A lysine on a short helical stretch of the target lay in the midst of the binding site, touched by both CDR1 and CDR3 of the starting nanobody. Around it were more helical residues, a largely hydrophobic strand and a loop bearing an aspartate. The target was a nucleotidyltransferase domain-containing protein from an unclassified Butyrivibrio. All structures and binding outcomes described here were computed, not measured.

Target sequence: MCKVVDVTIRNRNVRVADIKRKYLDNIVASAEECKYIDKVVLFGSSIEDRCTEESDIDIAVFGNQSKGKVLTSKQFMKFADELAEFDDFLQSYDILYFKTGKEDNSAIMAEINKGEVLYVRE

Starting nanobody: EVQLVESGGGLVQPGGSLTLSCAASGFTVSPALMAWYRQAPGKKRELVAAIDPGGEIDYMDSVKGRFTISRDNAKNSVYLQMNSLRAEDTAVYYCARLEEYSLFPSSWGQGTLVTVSS

Predicted complex (target, then binder):
Amino acid sequence: MCKVVDVTIRNRNVRVADIKRKYLDNIVASAEECKYIDKVVLFGSSIEDRCTEESDIDIAVFGNQSKGKVLTSKQFMKFADELAEFDDFLQSYDILYFKTGKEDNSAIMAEINKGEVLYVRE
Amino acid sequence: EVQLVESGGGLVQPGGSLTLSCAASGFTVSPALMAWYRQAPGKKRELVAAIDPGGEIDYMDSVKGRFTISRDNAKNSVYLQMNSLRAEDTAVYYCARLEEYSLFPSSWGQGTLVTVSS
């Protein structure tokens, strides 16, 4: 069991497992640099006291382009690489992609809606 | 069971052409995002081209204008037409299926080798 703490990231108060808080600034900074990313939401064990050192960091990325466009993009590959490289590949991520503005009533979206918004593009 | 079988690889001179085929079984390609990836020796596997359920197509910049992905739903198959081939296109090419929302393929083929050499 770990502590869930409140931290401030870019003027947002975010709930996060204390053992995962060190990753948040890098996630936001990397998302800011990728023009395709409109919003990033942290969800899953990273916002819960069940989080362990071995837990994936689950994030939902909302973008303004199709998934195929994003996946063929050097900017998005850089985003994914910066996340992995931050802690010398010791932290794994589970990254889901959604198109901004597309209606989604899936069970996974319900879990994401309980999550913490890390980044929204102005 | 899900299977993806690539074919059509081979040795070709620079400037030449090849058509790669991917025959799918155990699932229907039409509702899936289907993609071609490639991996050159010593390099990371990279996405080359993708076609989504709605028929939207995307290419990596270095192949745009030279490669064409297509889908034949009746044959449950995906193709990659490769024209104006260059030495840097040398790689093992993989057909892949991506699940909705996921950035990682759920299924891969065994790959087909393309060698571009004079």
């Amino acid at each position: 069991m770990c502590k869930v703490v409140d931290v401030t990231i870019r003027n947002r108060n975010v709930r996060v497992a204390d053992i995962k808080r060190k990753y948040l600034d890098n996630i936001v900074a990397s998302a800011e640099e990728c023009k395709y990313i409109d919003k990033v939401v942290l969800f899953g064990s990273s916002i819960e006291d069940r989080c362990t050192e071995e837990s994936d960091i689950d994030i939902a990325v909302f973008g303004n382009q199709s998934k195929g466009k994003v996946l063929t993009s050097k900017q998005f590959m850089k985003f994914a690489d910066e996340l992995a490289e931050f802690d010398d590949f010791l932290q794994s991520y589970d990254i889901l992609y959604f198109k901004t503005g597309k209606e989604d009533n899936s069970a996974i979206m319900a879990e994401i809606n309980k999550g913490e918004v890390l980044y929204v593009r102005e | 069971e899900v299977q993806l079988v690539e074919s059509g690889g081979g040795l070709v001179q620079p400037g030449g052409s090849l058509t790669l085929s991917c025959a799918a079984s155990g699932f229907t390609v039409s509702p899936a995002l289907m993609a071609w990836y490639r991996q050159a020796p010593g390099k990371k596997r990279e996405l080359v081209a993708a076609i989504d359920p709605g028929g939207e197509i995307d290419y990596m910049d270095s192949v745009k204008g030279r490669f064409t992905i297509s889908r034949d739903n009746a044959k449950n198959s995906v193709y990659l037409q490769m024209n104006s081939l260059r030495a840097e296109d040398t790689a093992v090419y993989y057909c892949a299926r991506l699940e909705e929302y996921s950035l990682f393929p759920s299924s891969w083929g065994q790959g087909t080798l393309v060698t571009v050499s004079s």

Residues are numbered sequentially along each chain, without an antibody numbering scheme. Each mutant was made from the best design so far and compared with it.

## Mutant 1: Tyr101→Leu

Binder Tyr101, in CDR3, lay against target Leu96, Phe98, Asp104 and Ile108, hydrogen-bonded to Asp104 and paired its backbone with that of Tyr97. With leucine there, the modelled interface deteriorated sharply. The mutant could not be placed reliably on the target, so no new contacts could be read. Losing the ring and its hydroxyl was the likely cause.

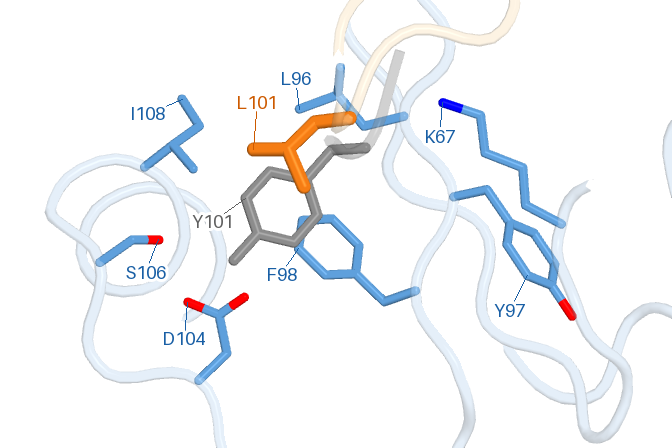
Tyr101→Leu near target Leu96, Phe98, Asp104 and Ile108, with the old side chain gray, the new one orange and target residues blue. Dashes in these pictures mark polar contacts in a single prediction; some don't hold up in repeat predictions, and the text doesn't count them.

## Mutant 2: Leu103→Asn

Further along CDR3, Leu103 sat among target Lys67, Leu71, Phe76, Ile95 and Tyr97, where helical residues met the strand. Asparagine came out far behind in the prediction. No dependable bound arrangement emerged, but a polar amide probably suited this greasy pocket poorly, since shedding its water is costly.

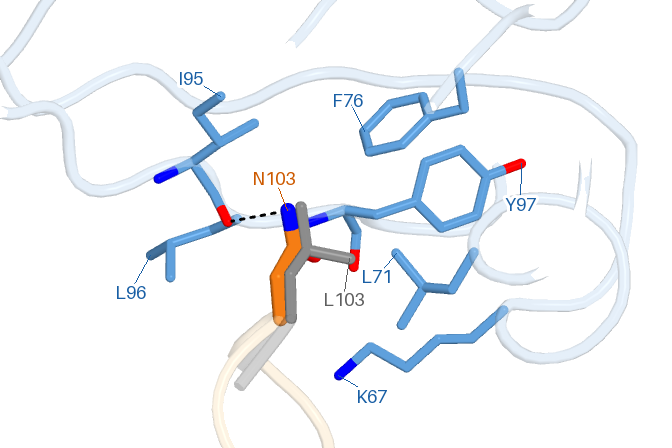
Leu103→Asn among target Lys67, Leu71, Phe76, Ile95 and Tyr97.

## Mutant 3: Ser102→Ile

Ser102 of CDR3 hydrogen-bonded through its backbone to target Lys67. The change to isoleucine was expected to hurt. That bond survived, the new side chain reached target Leu96, and the backbone of binder Glu100 also bonded to Lys67. These gains did not explain the result, though a β-branched residue may have strained the loop.

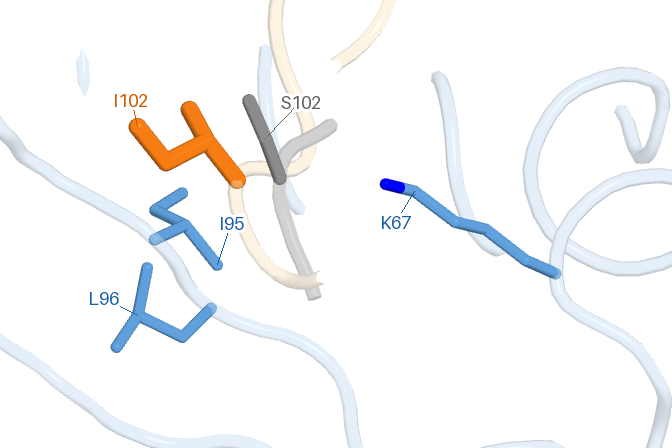
Ser102→Ile beside target Lys67, Ile95 and Leu96.

## Mutant 4: Tyr101→Lys

Lysine replaced the CDR3 tyrosine that spanned target Leu96, Phe98, Asp104 and Ile108. This mutant came out behind in the prediction. The lysine kept the backbone pairing, touched target Phe98 and Ile108 and formed a salt bridge with Asp104, but lost Leu96. A charge pair apparently could not replace the ring's broad, rigid surface.

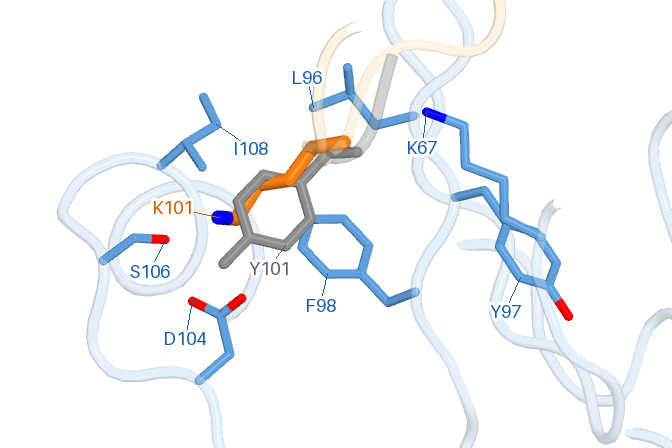
Tyr101→Lys with target Leu96, Phe98, Asp104 and Ile108.

## Mutant 5: Tyr59→Thr

Tyr59, in CDR2, only grazed target Thr72. Threonine left the modelled interface about level and was not kept. It too made only glancing contact, suggesting that this side chain mattered little. Elsewhere, binder Glu100 gained a backbone hydrogen bond to target Lys67, while binder Glu56 and Asp58 lost their bonds to target Ser66 and the Lys69 backbone, respectively.

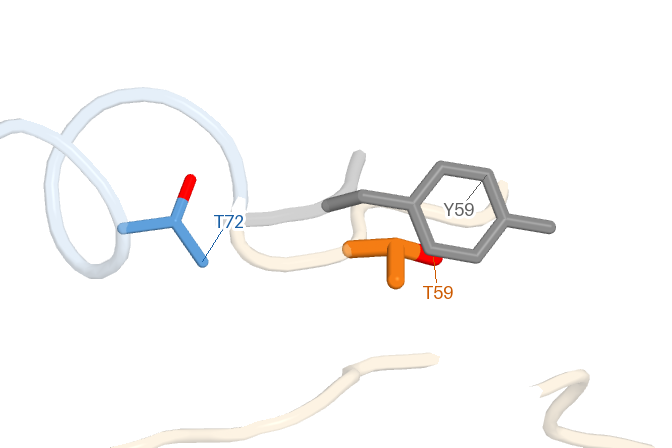
Tyr59→Thr next to target Thr72.

## Mutant 6: Asp58→Asn

Asp58 of CDR2 hydrogen-bonded to target Ser66 and rested against Gly68 and Lys69. With asparagine the modelled interface improved, and this became the best design so far. Asn58 gave up the Ser66 bond but added target Thr72 to its packing, while binder Leu33 and Leu98 both gained contact with target Leu71. A neutral residue of the same size may have let the binder settle closer to the helix.

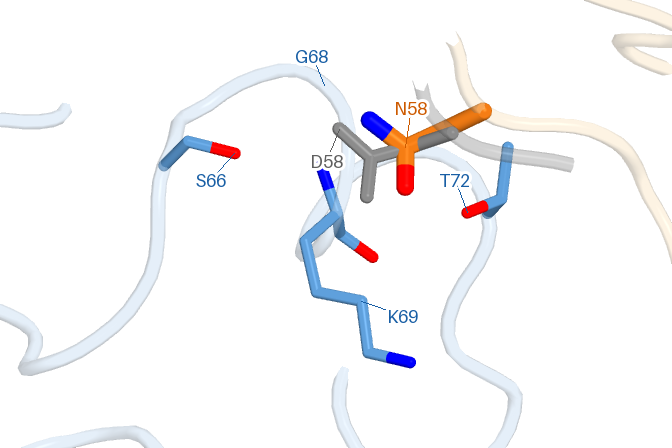
Asp58→Asn with target Ser66, Gly68, Lys69 and Thr72.

## Mutant 7: Leu98→Phe

Binder Leu98, near the start of CDR3, now touched target Leu71. Phenylalanine came out ahead in the prediction and was carried forward with Asn58. The ring met the same leucine, and binder framework residue Met60 gained contacts with target Thr72 and Met77. The larger hydrophobic face plausibly covered Leu71 more fully and adjusted how the nanobody sat.

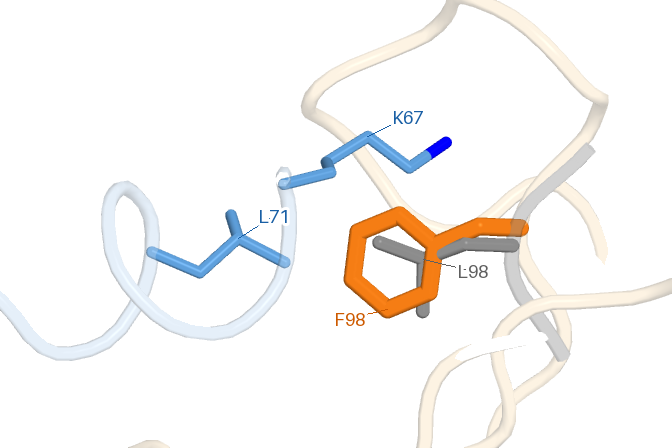
Leu98→Phe beside target Lys67 and Leu71.

## Mutant 8: Tyr101→Glu

Glutamate took the place of the CDR3 tyrosine, which still lay across the target strand and reached Asp104 and Ile108. The modelled interface deteriorated. Glu101 kept the backbone pairing and contact with target Leu96 and Phe98 but lost Asp104 and Ile108, perhaps partly because the two carboxylates repelled. A new hydrogen bond from binder Asp52 to target Ser66 did not compensate.

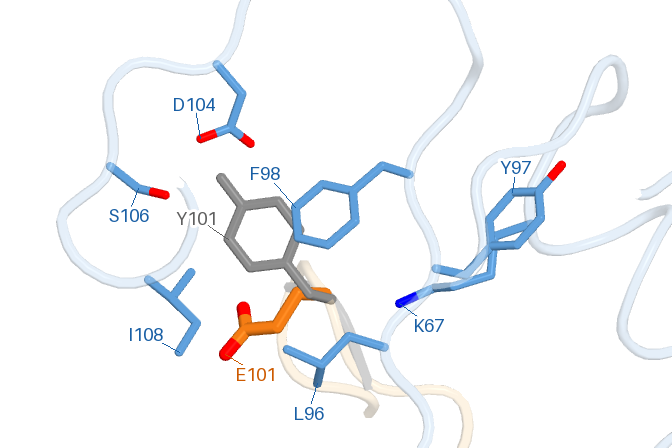
Tyr101→Glu near target Leu96, Phe98, Asp104 and Ile108.

## Mutant 9: Glu56→Asp

In CDR2, Glu56 hydrogen-bonded to target Ser66. Shortening it to aspartate made no appreciable difference in the prediction, so glutamate stayed. Aspartate formed the same bond, which suggested that a carboxylate could reach the serine at either length.

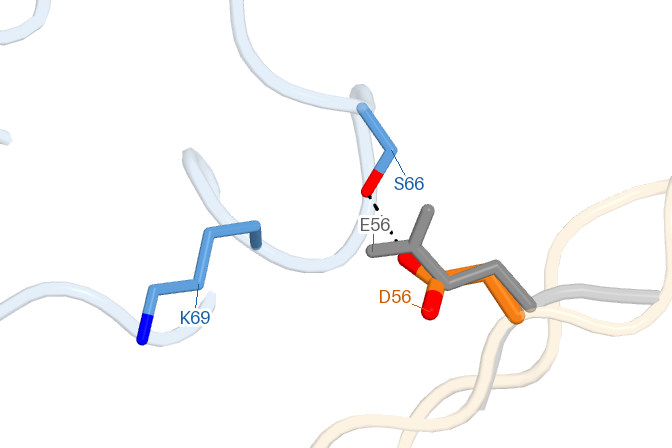
Glu56→Asp with target Ser66 and Lys69.

## Mutant 10: Asn58→Tyr

Asn58 of CDR2 lay against target Gly68, Lys69 and Thr72. Tyrosine was expected to hurt badly. It hydrogen-bonded to target Ser66 but no longer met Thr72, and binder Asp52 and Glu56 lost their bonds to the target's Gly68 backbone and Ser66. The bulky ring probably displaced CDR2, outweighing a salt bridge gained between binder Lys44 and target Asp81.

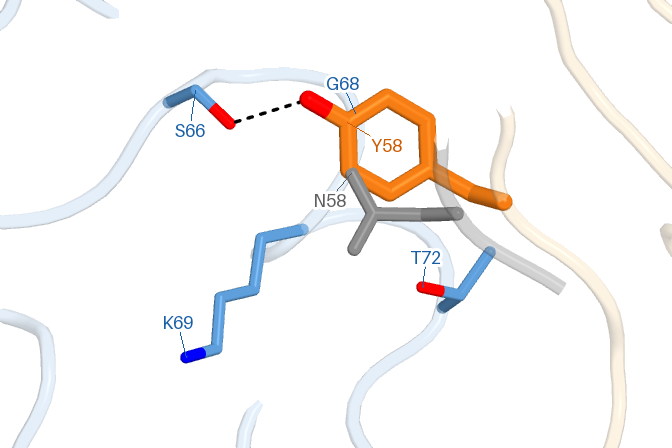
Asn58→Tyr beside target Ser66, Gly68, Lys69 and Thr72.

## Mutant 11: Tyr101→Thr

This mutation put a small, branched alcohol where the CDR3 tyrosine touched target Leu96, Phe98, Asp104 and Ile108. It came out behind in the prediction. Threonine retained only the backbone pairing with target Tyr97 and contact with target Phe98, and was probably too short to span the patch.

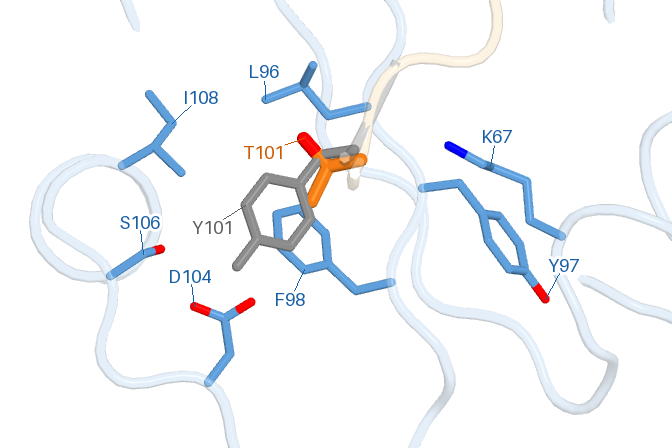
Tyr101→Thr with target Leu96, Tyr97, Phe98, Asp104 and Ile108.

## Mutant 12: Asn58→Gly

Glycine removed the CDR2 side chain that met target Gly68, Lys69 and Thr72. The modelled interface deteriorated greatly. Gly58 scarcely reached those residues, and binder Asp52 lost its bond to the Gly68 backbone, although binder Glu56 gained packing against target Ser66. Taken with the tyrosine result, this suggested that the space suited a medium-sized side chain.

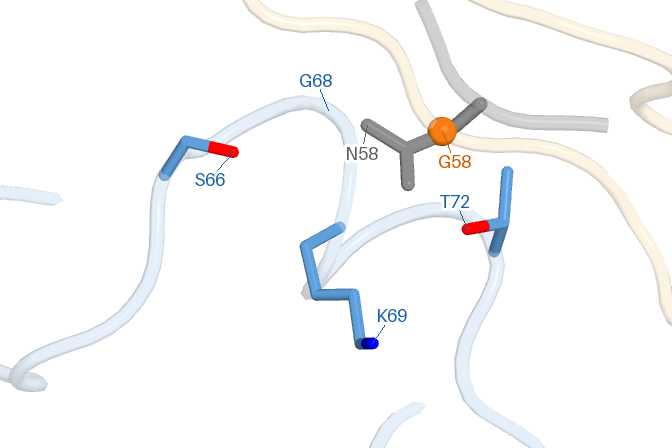
Asn58→Gly near target Ser66, Gly68, Lys69 and Thr72.

## Mutant 13: Tyr101→Leu

Leucine again replaced the CDR3 tyrosine linking the target strand to Asp104 and Ile108, now in a binder carrying Asn58 and Phe98. The mutant came out far behind in the prediction. Leucine held the backbone pairing and touched target Leu96 and Phe98, but missed Asp104 and Ile108. Those losses probably mattered, yet the contacts did not explain why it fared worse than glutamate or threonine.

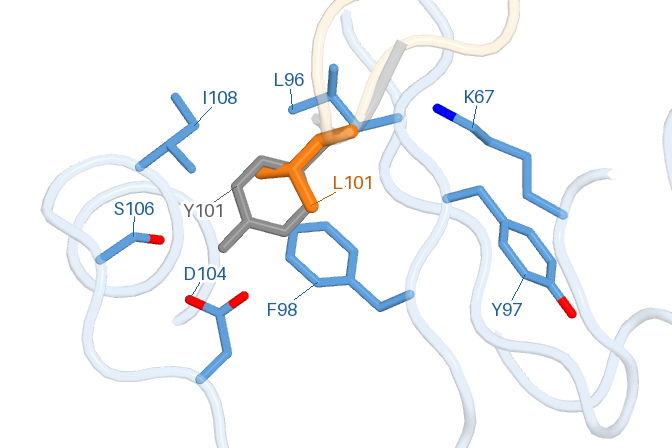
Tyr101→Leu beside target Leu96, Tyr97, Phe98, Asp104 and Ile108.

## Mutant 14: Leu33→Trp

Leu33, in CDR1, rested on target Lys67 and Leu71. Tryptophan was expected to hurt severely. It kept both contacts and added target Gly68, and binder Lys44 gained the salt bridge to target Asp81. However, binder Asp52 lost its bond to Gly68, and binder Asn58 came away from target Lys69 and Thr72. The large indole seemed to wedge CDR2 off the helix.

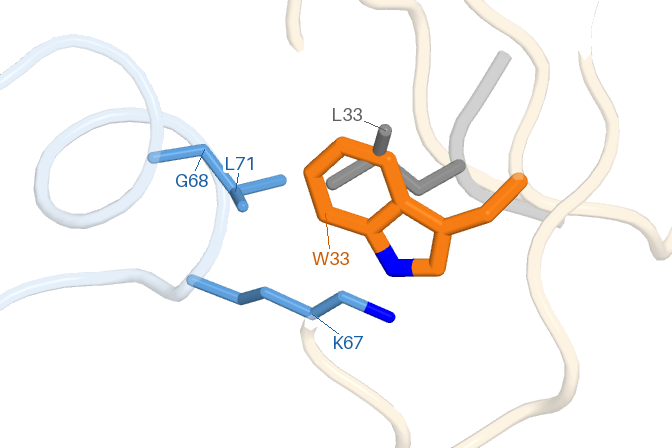
Leu33→Trp with target Lys67, Gly68 and Leu71.

## Mutant 15: Leu103→Asn

In the best design so far, CDR3 Leu103 occupied the pocket of target Lys67, Leu71, Phe76, Ile95 and Tyr97, pairing backbones with Ile95. With asparagine, the modelled interface deteriorated. Asn103 kept the pairing and added a hydrogen bond to the Ile95 backbone, but lost Lys67 and Tyr97. The extra polar bond apparently did not repay the lost hydrophobic packing.

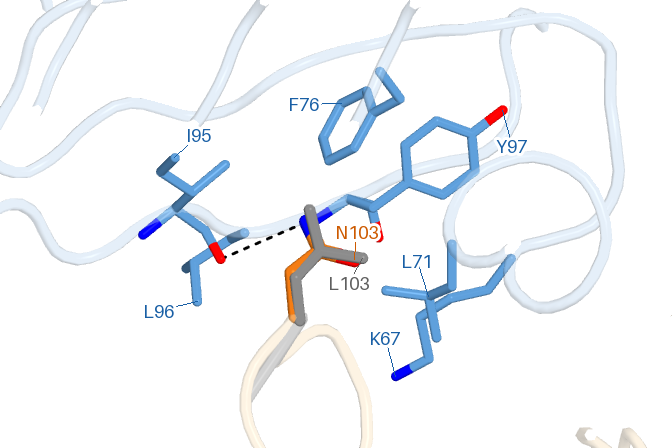
Leu103→Asn near target Lys67, Leu71, Phe76, Ile95 and Tyr97.

## Mutant 16: Asp52→Ile

Asp52 of CDR2 hydrogen-bonded to the backbone of target Gly68. In the prediction, isoleucine came out a long way behind. Its side chain could form no such bond and merely brushed target Ser66 and Gly68. Backbone amides near the start of a helix often need an outside acceptor, a role the aspartate probably filled.

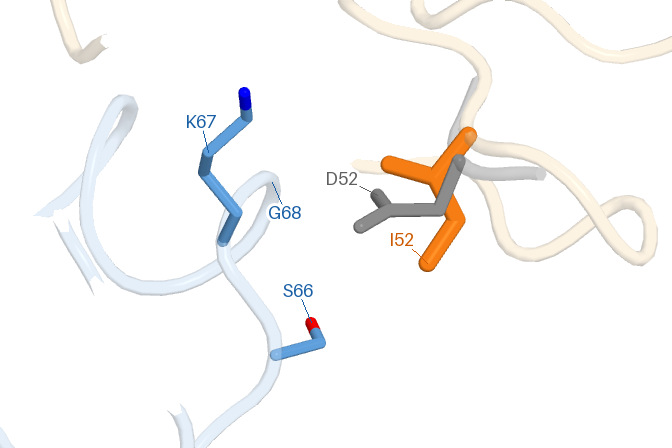
Asp52→Ile beside target Ser66, Lys67 and Gly68.

## Mutant 17: Leu103→Met

Methionine replaced the CDR3 leucine enclosed by target Lys67, Leu71, Phe76, Ile95 and Tyr97. The modelled interface improved greatly, and the mutation was carried forward. Met103 preserved those contacts and the backbone pairing while also reaching target Val70. Its longer, unbranched chain likely filled the pocket more completely. Binder Lys44 also bridged to target Asp81, though that pair had appeared in unfavorable mutants too.

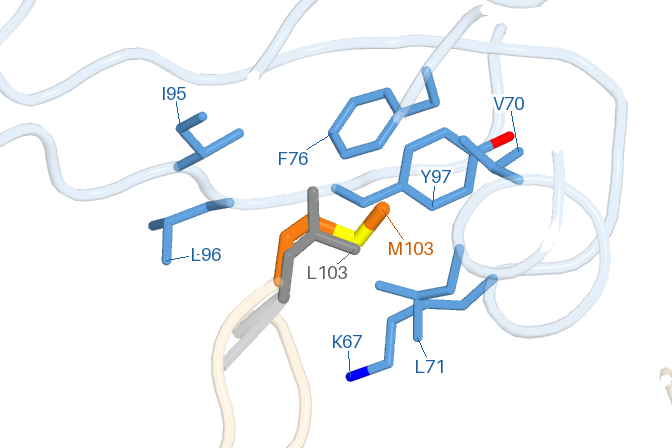
Leu103→Met among target Lys67, Val70, Leu71, Phe76, Ile95 and Tyr97.

## Mutant 18: Met103→Phe

Met103 of CDR3 touched target Lys67, Val70, Leu71, Phe76, Ile95 and Tyr97. Exchanging it for phenylalanine was expected to hurt a great deal. The ring met the same residues and kept the backbone pairing, while binder Lys44 lost its salt bridge to target Asp81. The pocket contacts did not explain so large a drop, but a wide, rigid ring may have fitted less comfortably than a flexible chain.

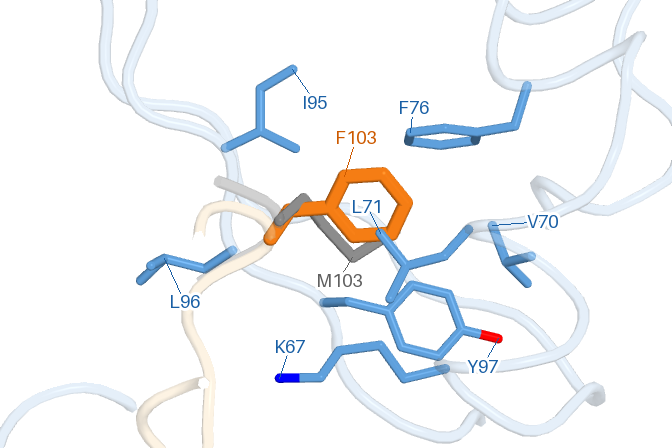
Met103→Phe with target Lys67, Val70, Leu71, Phe76, Ile95 and Tyr97.

## The resulting design

The best design overall was mutant 17, combining Asp58→Asn, Leu98→Phe and Leu103→Met. It came out far ahead of the starting nanobody in the prediction, with a confidently modelled interface.

Final sequence: EVQLVESGGGLVQPGGSLTLSCAASGFTVSPALMAWYRQAPGKKRELVAAIDPGGEINYMDSVKGRFTISRDNAKNSVYLQMNSLRAEDTAVYYCARFEEYSMFPSSWGQGTLVTVSS

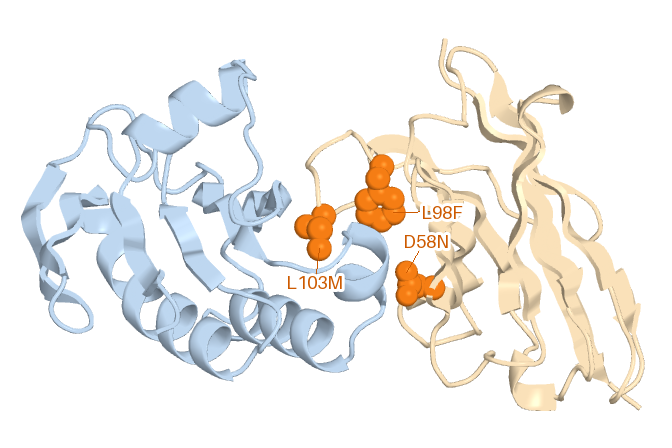
The whole final complex, with the target pale blue, the binder pale orange and the side chains that differ from the start as orange spheres.

The predictions favored a binder whose CDR3 paired its backbone with the target strand at Ile95 and Tyr97 and offered backbone hydrogen bonds to target Lys67. At binder position 101 they preferred tyrosine, which both covered the hydrophobic patch and bonded to target Asp104. At binder position 103 they preferred a long, flexible hydrophobic chain, with methionine reaching target Val70. Phenylalanine was favored over leucine at binder position 98, against target Leu71.

Along the target helix, the predictions favored compact binder residues: leucine at 33, a hydrogen-bond acceptor such as aspartate at 52, and neutral asparagine at 58. Binder positions 56 and 59 each tolerated the one substitution tried. The changes predicted to weaken binding, and so best avoided, were replacing Tyr101, placing an amide or a phenyl ring at 103, putting isoleucine at 52 or 102, removing the side chain at 58, and introducing a large aromatic at 33 or 58.